# Nanobody mutations against an ACT domain-containing protein

The target was an ACT domain-containing protein from Colwelliaceae, or possibly one domain of it.

Target sequence: MALTLKRLNESFTIHRLSKERDIPDQVFTAPIYFIAKTFNEVSIVLPENIKINSDAIETNWQALEVVGPLDFSLTGILSRIATLLANESISIFAISTFDTDYILVKKEAISAAIETLKLNDYNVIE

Starting nanobody, numbered sequentially along the chain: QVQLQESGGGLVQAGGSLRLSCAASGSIFSLAMLGWYRQAPGKQRELVAVIVDGLTDYADSVKGRFTISRDNAKNTVYLQMDSLRPEDTAVYYCNAVPRENYRVNYWGQGTQVTVSS

Structure prediction before any mutation:
């Protein structure tokens, strides 16, 4: 497998807000952010230097961005990565966008995650 | 929308050198990744070298022997291959991933490199 991932420089926080809450304006100042609204809550993923008030926060996340090459015929890309990391007891937070996938892992686990991926024929650029 | 054309392949003796070129044409896009891949008969296509946001990386099998570079003005990526081995015999493919959508990528048609012992 010749898929390349890139470790992002940013560390991330994951916030929970109530579904009724307006998105804090500070979110939109970030160069990268993810917002998901469900029937029950709002989740916001932010670079850790962007501070907001939230109902709950998970800190110290590192991100791996899937660079490619990707094509529409490939299946199970995220599933295989998740399985490899799960076999090493590494928890992930996965985000898919129109352009690509992001795999978030805790800062204390990022080196082990990268090593695991490299041992399984992934290319990882830091 | 982006077309890639490889050149520079050929027959070379072990220990020799070749330089591959990949010229990009078509619409002007900012590229997030440029890379060289190779496929030997009966094997899967494998990564050789890649440039992502100015950072280079190489397959372990070619580190120290191959060098990837780009000329932004010419939209061309190069692969300098030194100390070639028979095991480097393959079709070499150029690949590009546009910055605006990583789920799209472009491949060239390939150029044959044959390293004789």
């Amino acid at each position: 497998m010749a898929l390349t991932l890139k470790r992002l420089n940013e560390s991330f926080t994951i916030h929970r807000l109530s579904k009724e809450r307006d998105i804090p304006d500070q979110v939109f100042t970030a160069p990268i952010y993810f917002i998901a609204k469900t029937f029950n809550e709002v989740s916001i993923v932010l670079p850790e230097n962007i501070k907001i008030n939230s109902d709950a926060i998970e800190t110290n996340w590192q991100a791996l961005e899937v660079v490619g090459p990707l094509d529409f015929s490939l299946t199970g890309i995220l599933s295989r990565i998740a399985t490899l990391l799960a076999n090493e007891s590494i928890s992930i937070f996965a985000i898919s966008t129109f352009d690509t996938d992001y795999i978030l892992v805790k800062k204390e686990a990022i080196s082990a995650a990268i090593e695991t991926l490299k041992l399984n024929d992934y290319n990882v650029i830091e | 929308q982006v077309q890639l054309q490889e050149s520079g392949g050929g027959l070379v003796q072990a220990g020799g050198s070749l330089r591959l070129s990949c010229a990009a044409s078509g619409s002007i896009f900012s590229l997030a990744m440029l890379g060289w891949y190779r496929q030997a008969p009966g094997k899967q296509r494998e990564l050789v070298a890649v440039i992502v946001d100015g950072l280079t990386d190489y397959a372990d099998s070619v580190k120290g022997r191959f060098t990837i570079s780009r000329d932004n003005a010419k939209n061309t990526v190069y692969l300098q291959m030194d100390s070639l081995r028979p095991e480097d015999t393959a079709v070499y493919y150029c690949n590009a991933v546009p910055r605006e959508n990583y789920r799209v990528n472009y491949w060239g048609q390939g150029t044959q490199v044959t390293v004789s012992s």

Every structure and binding outcome described here was computed, not measured.

## 1. V50H, D57V and N101F

With V50H, D57V and N101F, the predicted grip on the target was far looser than that of the starting design, the initial reference. In the reference's CDR2, Val50 grazed target Asn123 and Ile125, and Asp57 lay against Ile125; in CDR3, Asn101 met target Asp99. The variant could not be placed reliably on the target, and no single mutation could be blamed.

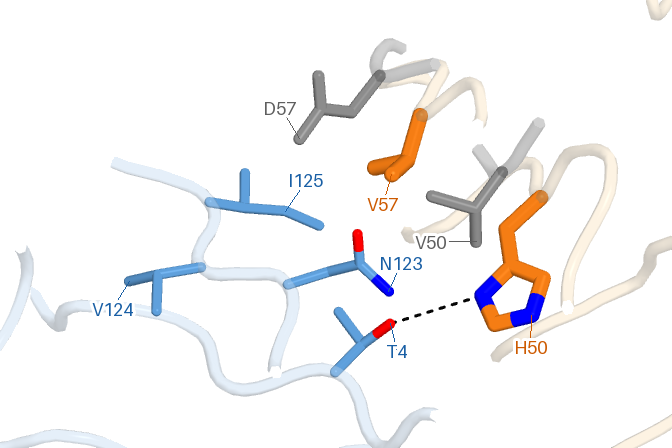
D57V and V50H near target Thr4, Asn123, Val124 and Ile125, with old side chains gray, new ones orange and target residues blue. Here and below, any dashes link polar atoms that lie close in one sampled model; the discussion ignores those that don't recur across predictions.

## 2. L55I, Y102L and R103K

Our calculations indicated that L55I, Y102L and R103K together disfavored complex formation. Ile55 preserved the CDR2 contact with target Ile125. In CDR3, Leu102 lost the tyrosine's contact with target Val67 and its backbone hydrogen bond to Asp99. Lys103 kept the arginine's hydrogen bonds to the target backbone at Thr97, Phe98 and Asp99, but lost the one at Thr100 and the salt bridge to Asp101. These losses may have outweighed a new salt bridge from binder Arg99 to target Glu65.

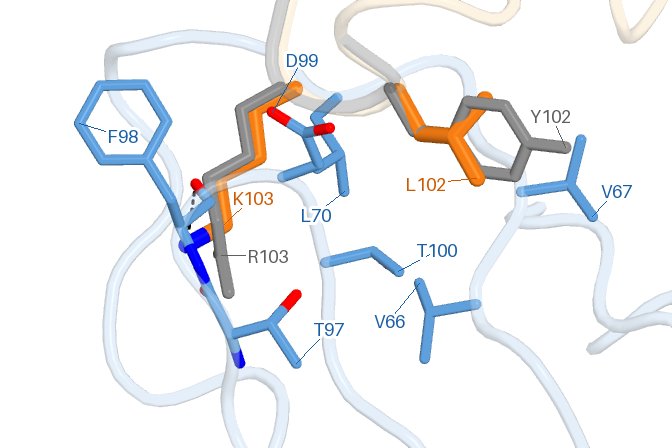
R103K and Y102L beside target Val66, Val67, Leu70 and Thr97 to Thr100.

## 3. N101R

The N101R variant was thought to be far less able to bind the target. The CDR3 asparagine had rested against target Asp99, so an arginine might have seemed a natural charge partner, yet no credible complex emerged. Opposite charge evidently did not suffice, perhaps because the long side chain fitted this loop poorly.

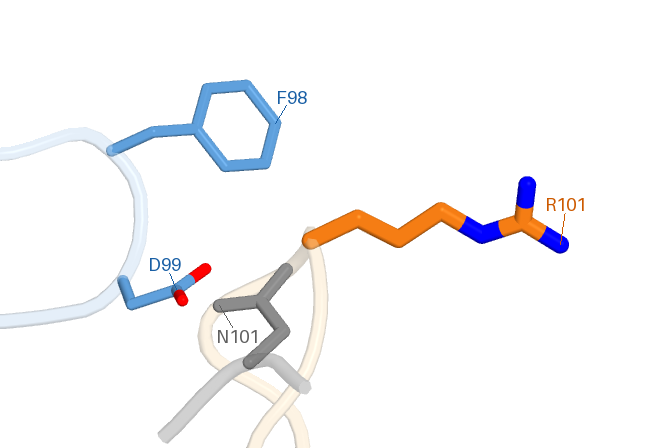
N101R beside target Phe98 and Asp99.

## 4. E100L

As far as binding the target went, E100L was predicted to be detrimental. Glutamate and leucine at this CDR3 position both only brushed target Asp99, and binder Val97 gained a contact with target Pro69. The contacts did not explain the decline.

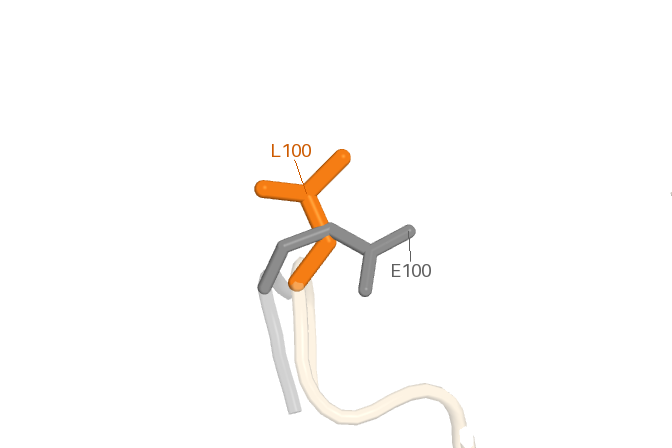
E100L, with no target residue close enough to be drawn.

## 5. D57S

The expected effect of D57S on affinity was beneficial. Like the aspartate, the CDR2 serine lay against target Ile125, but it also formed a hydrogen bond to target Asn123. A small, uncharged hydroxyl probably suited this spot because it could pair with the amide without holding a charge against a hydrophobic side chain. This variant became the reference.

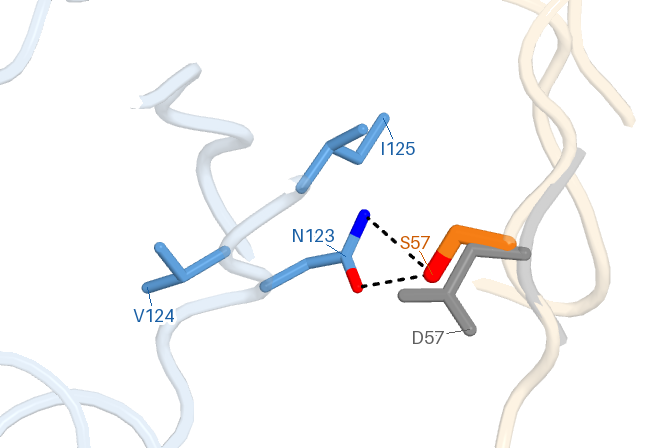
D57S beside target Asn123, Val124 and Ile125.

## 6. N101S

When N101S was tried, modelled binding dropped. In the reference, binder Asn101 leaned on target Phe98, whereas the shorter serine only skimmed Asp99. Nearby, binder Arg103 lost its backbone hydrogen bond to target Asp99, suggesting that the asparagine helped seat CDR3 against this loop. Ser101 was not retained.

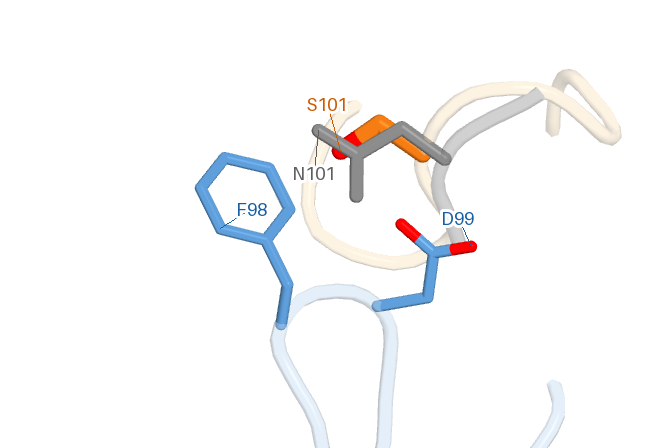
N101S beside target Phe98 and Asp99.

## 7. I28L, L31F and P98D

With I28L and L31F in CDR1 and P98D in CDR3, the predicted grip was tighter than before. None of these positions touched the target consistently, before or after. Elsewhere, binder Val97 gained a contact with target Pro69, while binder Arg103 lost one with target Phe72. An indirect effect on loop shape was possible, but the contacts neither explained the gain nor singled out a mutation. All three joined D57S in the new reference.

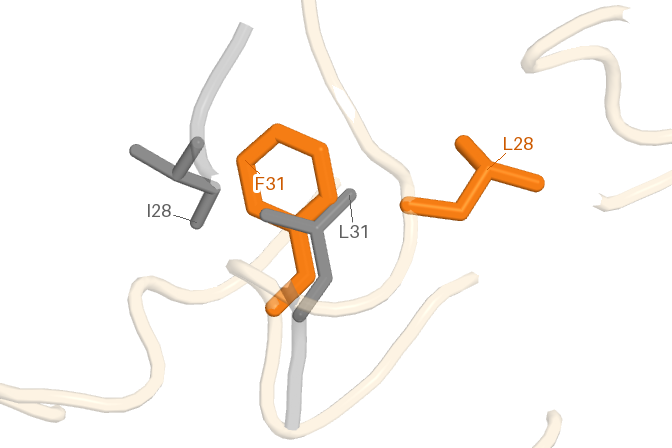
I28L and L31F, with the old binder laid onto the new pose and no target residue close enough to be drawn.

## 8. F29S, T56I and E100A

Our calculations indicated that F29S, T56I and E100A were jointly about neutral toward complex formation. Positions 29 in CDR1 and 56 in CDR2 made no lasting target contact in either form, and Ala100, like the glutamate, only grazed target Asp99. Binder Val52 newly reached target Val67, without evident benefit. The reference was unchanged.

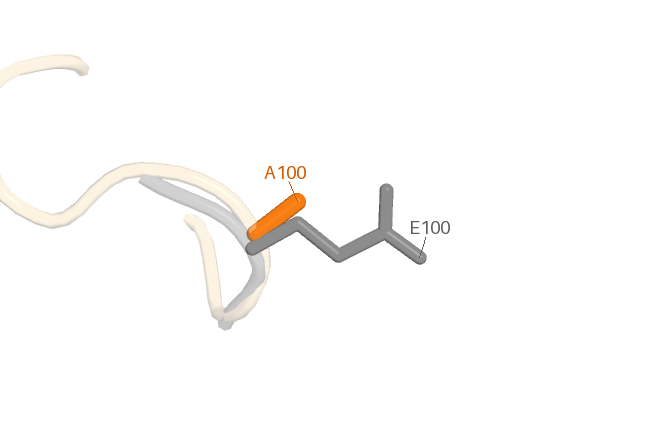
E100A, with no target residue close enough to be drawn.

## 9. N105M

N105M was thought to leave the binder less able to bind the target. The CDR3 asparagine had touched target Pro69 and hydrogen-bonded to the backbone of Leu70. Methionine spread across Pro69, Leu70 and Asp71 but lost that bond. Broader contact apparently did not compensate for the missing polar partner.

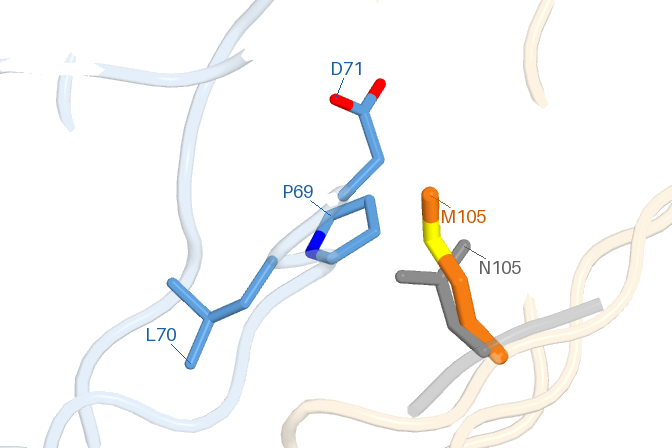
N105M beside target Pro69, Leu70 and Asp71.

## 10. R103F

For target binding, R103F was predicted to be detrimental. Phenylalanine settled against target Leu70, Asp71, Phe72 and Asp99, but gave up the arginine's hydrogen bonds to the Thr97 to Thr100 backbone and its salt bridge with target Asp101. Binder Asn101 and Asn105 also lost contacts, although binder Tyr102 gained a hydrogen bond to target Glu65 and Met33 reached target Pro69. The site seemed to prefer a charged hydrogen-bond donor to an aromatic ring.

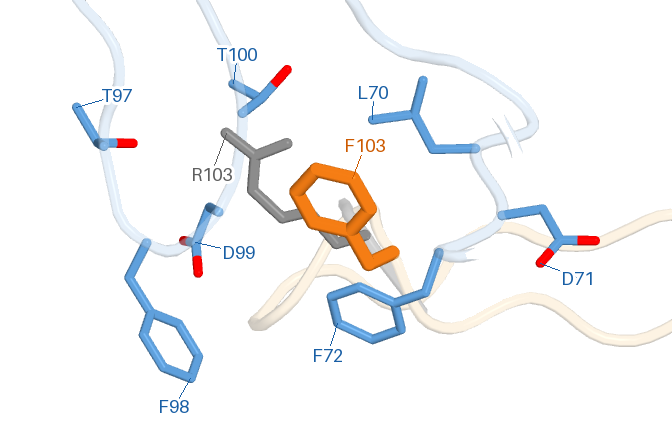
R103F beside target Leu70, Asp71, Phe72 and Thr97 to Thr100.

## 11. S57Y, N101G and R103K

The expected effect of S57Y, N101G and R103K on affinity was strongly detrimental. No dependable binding arrangement was found, so new contacts could not be assessed. The mutations replaced the serine bonded to target Asn123 and two CDR3 residues that engaged the loop around target Asp99. Disturbing both patches at once may have been too much.

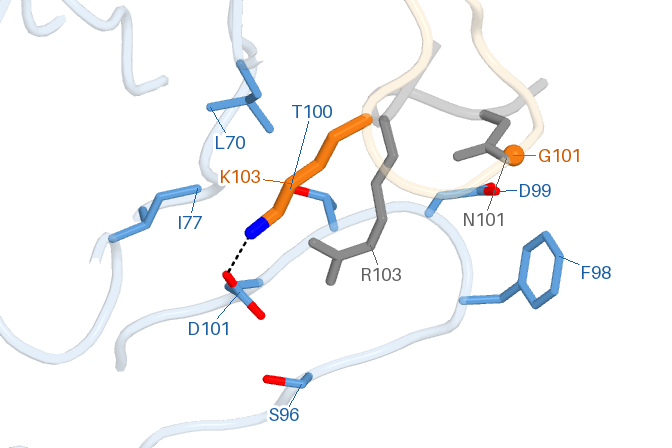
R103K and N101G near target Leu70, Ile77, Ser96 and Phe98 to Asp101.

## 12. S57T

When S57T was tried, modelled binding held roughly steady. Threonine reproduced both the hydrogen bond to target Asn123 and the contact with Ile125. This supported the inference that a small hydroxyl-bearing residue suited the position, with room for an extra methyl group. The reference kept Ser57.

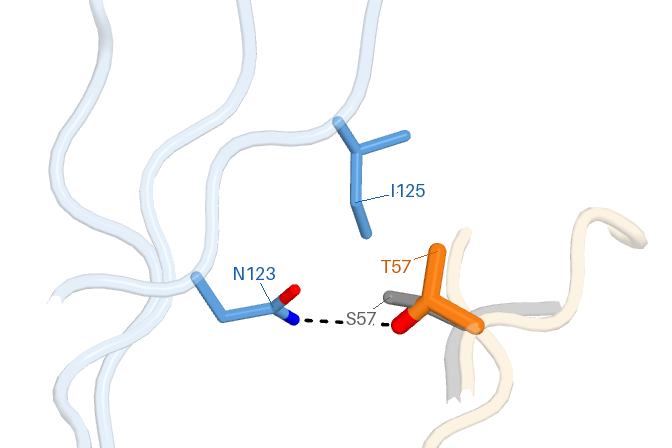
S57T beside target Asn123 and Ile125.

## 13. Y102D, R103G and N105R

With Y102D, R103G and N105R, the predicted grip was much looser, and the binder's placement became uncertain. All three original CDR3 residues had hydrogen-bonded to the target backbone. Aspartate would also bring a negative charge near target Glu65 and Asp99, while glycine could not replace the arginine's salt bridge. These were plausible causes, but their contributions could not be separated.

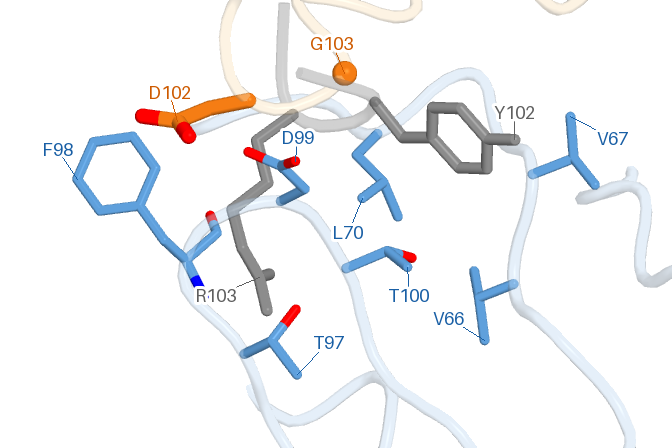
R103G and Y102D near target Val66, Val67, Leu70 and Thr97 to Thr100, with the variant laid onto the earlier design's pose.

## 14. M33F, N101S and Y102K

Our calculations indicated that M33F, N101S and Y102K strongly disfavored complex formation. In CDR1, Phe33 kept the methionine's contacts with target Thr4, Val67 and Gly68 and added Pro69. Lys102 formed a salt bridge with target Glu65 but lacked the tyrosine's backbone hydrogen bond to Asp99, while Ser101 only brushed target Phe98 and Asp99. A weaker hold on that loop may have outweighed the additions, although only N101S had been tested alone.

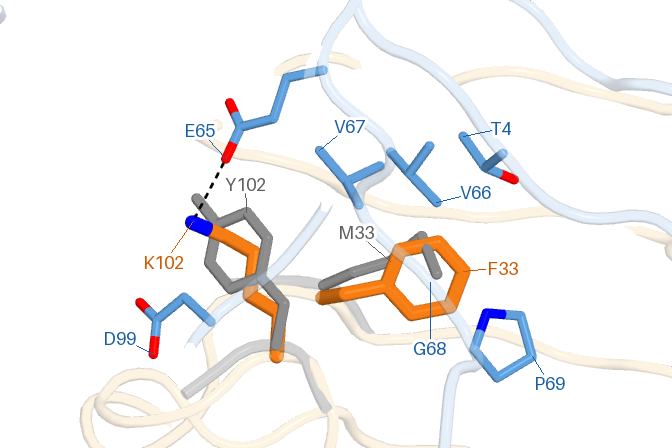
Y102K and M33F beside target Thr4, Glu65 to Pro69 and Asp99.

## 15. M33I, L55V and E100L

The M33I, L55V and E100L variant was thought to be far less able to bind. Ile33 no longer reached target Gly68, though binder Val97 now did, and Val55 scarcely met target Ile125. Leu100, already unfavorable alone, stayed marginal to target Asp99. The binder's framework residues Tyr37 and Trp107 also lost target Met1. The shorter reach of the β-branched residues at 33 and 55 may have loosened the hydrophobic fit.

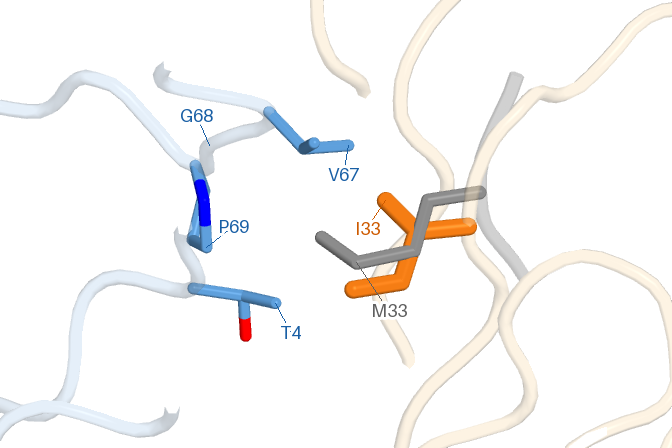
M33I beside target Thr4, Val67, Gly68 and Pro69.

## 16. L55G, N101H and R103P

For target binding, L55G, N101H and R103P were together predicted to be highly detrimental. None of the new residues held a stable contact, leaving target Ile125 and the Asp99 loop without these partners. Proline could supply neither the arginine's charge nor its hydrogen-bond donors. Other contacts shifted too: binder Asp53 traded its salt bridge with target Lys6 for a backbone hydrogen bond, and binder Arg99 paired with target Glu65 while Tyr102 left it.

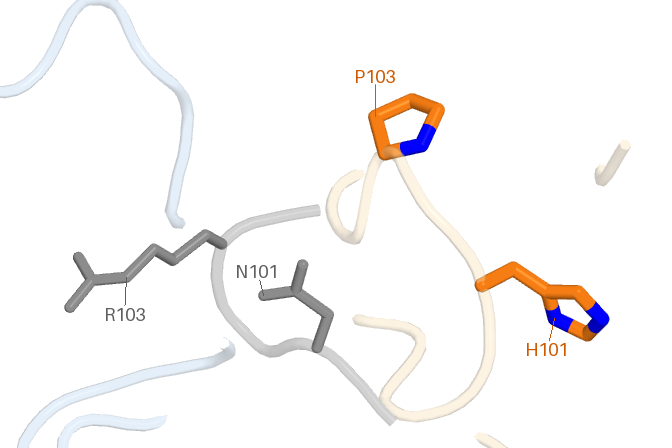
R103P and N101H, with the old binder laid onto the new pose and no target residue close enough to be drawn.

## 17. L55M

Essentially no effect on affinity was expected from L55M. Methionine lay against target Ile125 as leucine had, suggesting that this CDR2 position accepted another hydrophobic side chain of similar reach. The reference kept Leu55.

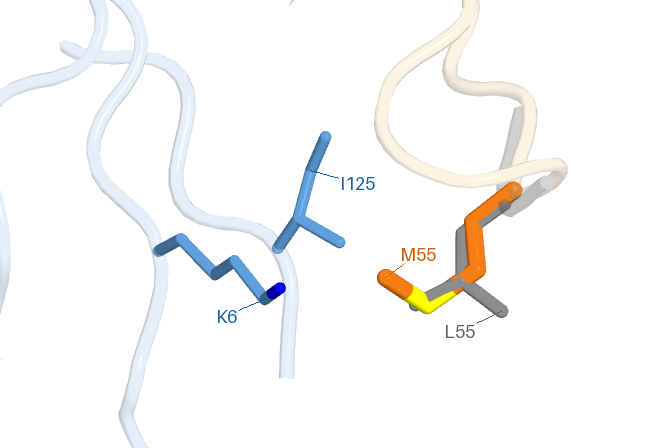
L55M beside target Lys6 and Ile125.

## The final design and what the predictions favored

The best design was the reference established in trial 7, carrying I28L, L31F, D57S and P98D. It was predicted to bind far better than the starting nanobody, with a confidently modelled interface.

Final sequence: QVQLQESGGGLVQAGGSLRLSCAASGSLFSFAMLGWYRQAPGKQRELVAVIVDGLTSYADSVKGRFTISRDNAKNTVYLQMDSLRPEDTAVYYCNAVDRENYRVNYWGQGTQVTVSS

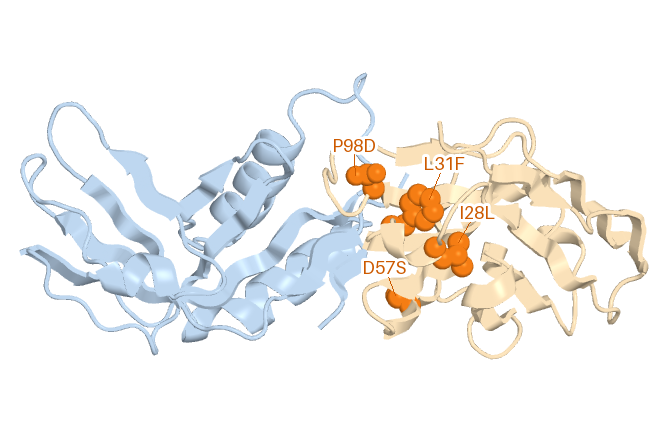
The whole final complex, with the target pale blue, the binder pale orange and side chains that differ from the start as orange spheres.

The predictions favored a CDR3 anchored to the target loop from Thr97 to Asp101. Binder Arg103 supplied hydrogen bonds and a salt bridge there, Tyr102 linked the loop to target Glu65 and Val67, and Asn101 did better than either the longer arginine or the shorter serine. Binder Asn105 added a hydrogen bond to the backbone of target Leu70.

Around this anchor, the favored design covered target Thr4, Val67 and Gly68 with Met33, and target Pro69 with Tyr37, Asn95, Val97 and Trp107. In CDR2, the predictions favored serine or threonine at 57 for target Asn123 and accepted leucine or methionine at 55 for target Ile125. Binder Asp53, never varied, paired with target Lys6.

The predictions argued against exchanging the polar residues at binder positions 103 and 105 for hydrophobic bulk, placing leucine at 100, or assuming that an opposite charge would help. Every variant that altered binder position 101, 102 or 103 fared worse, so these were best left intact.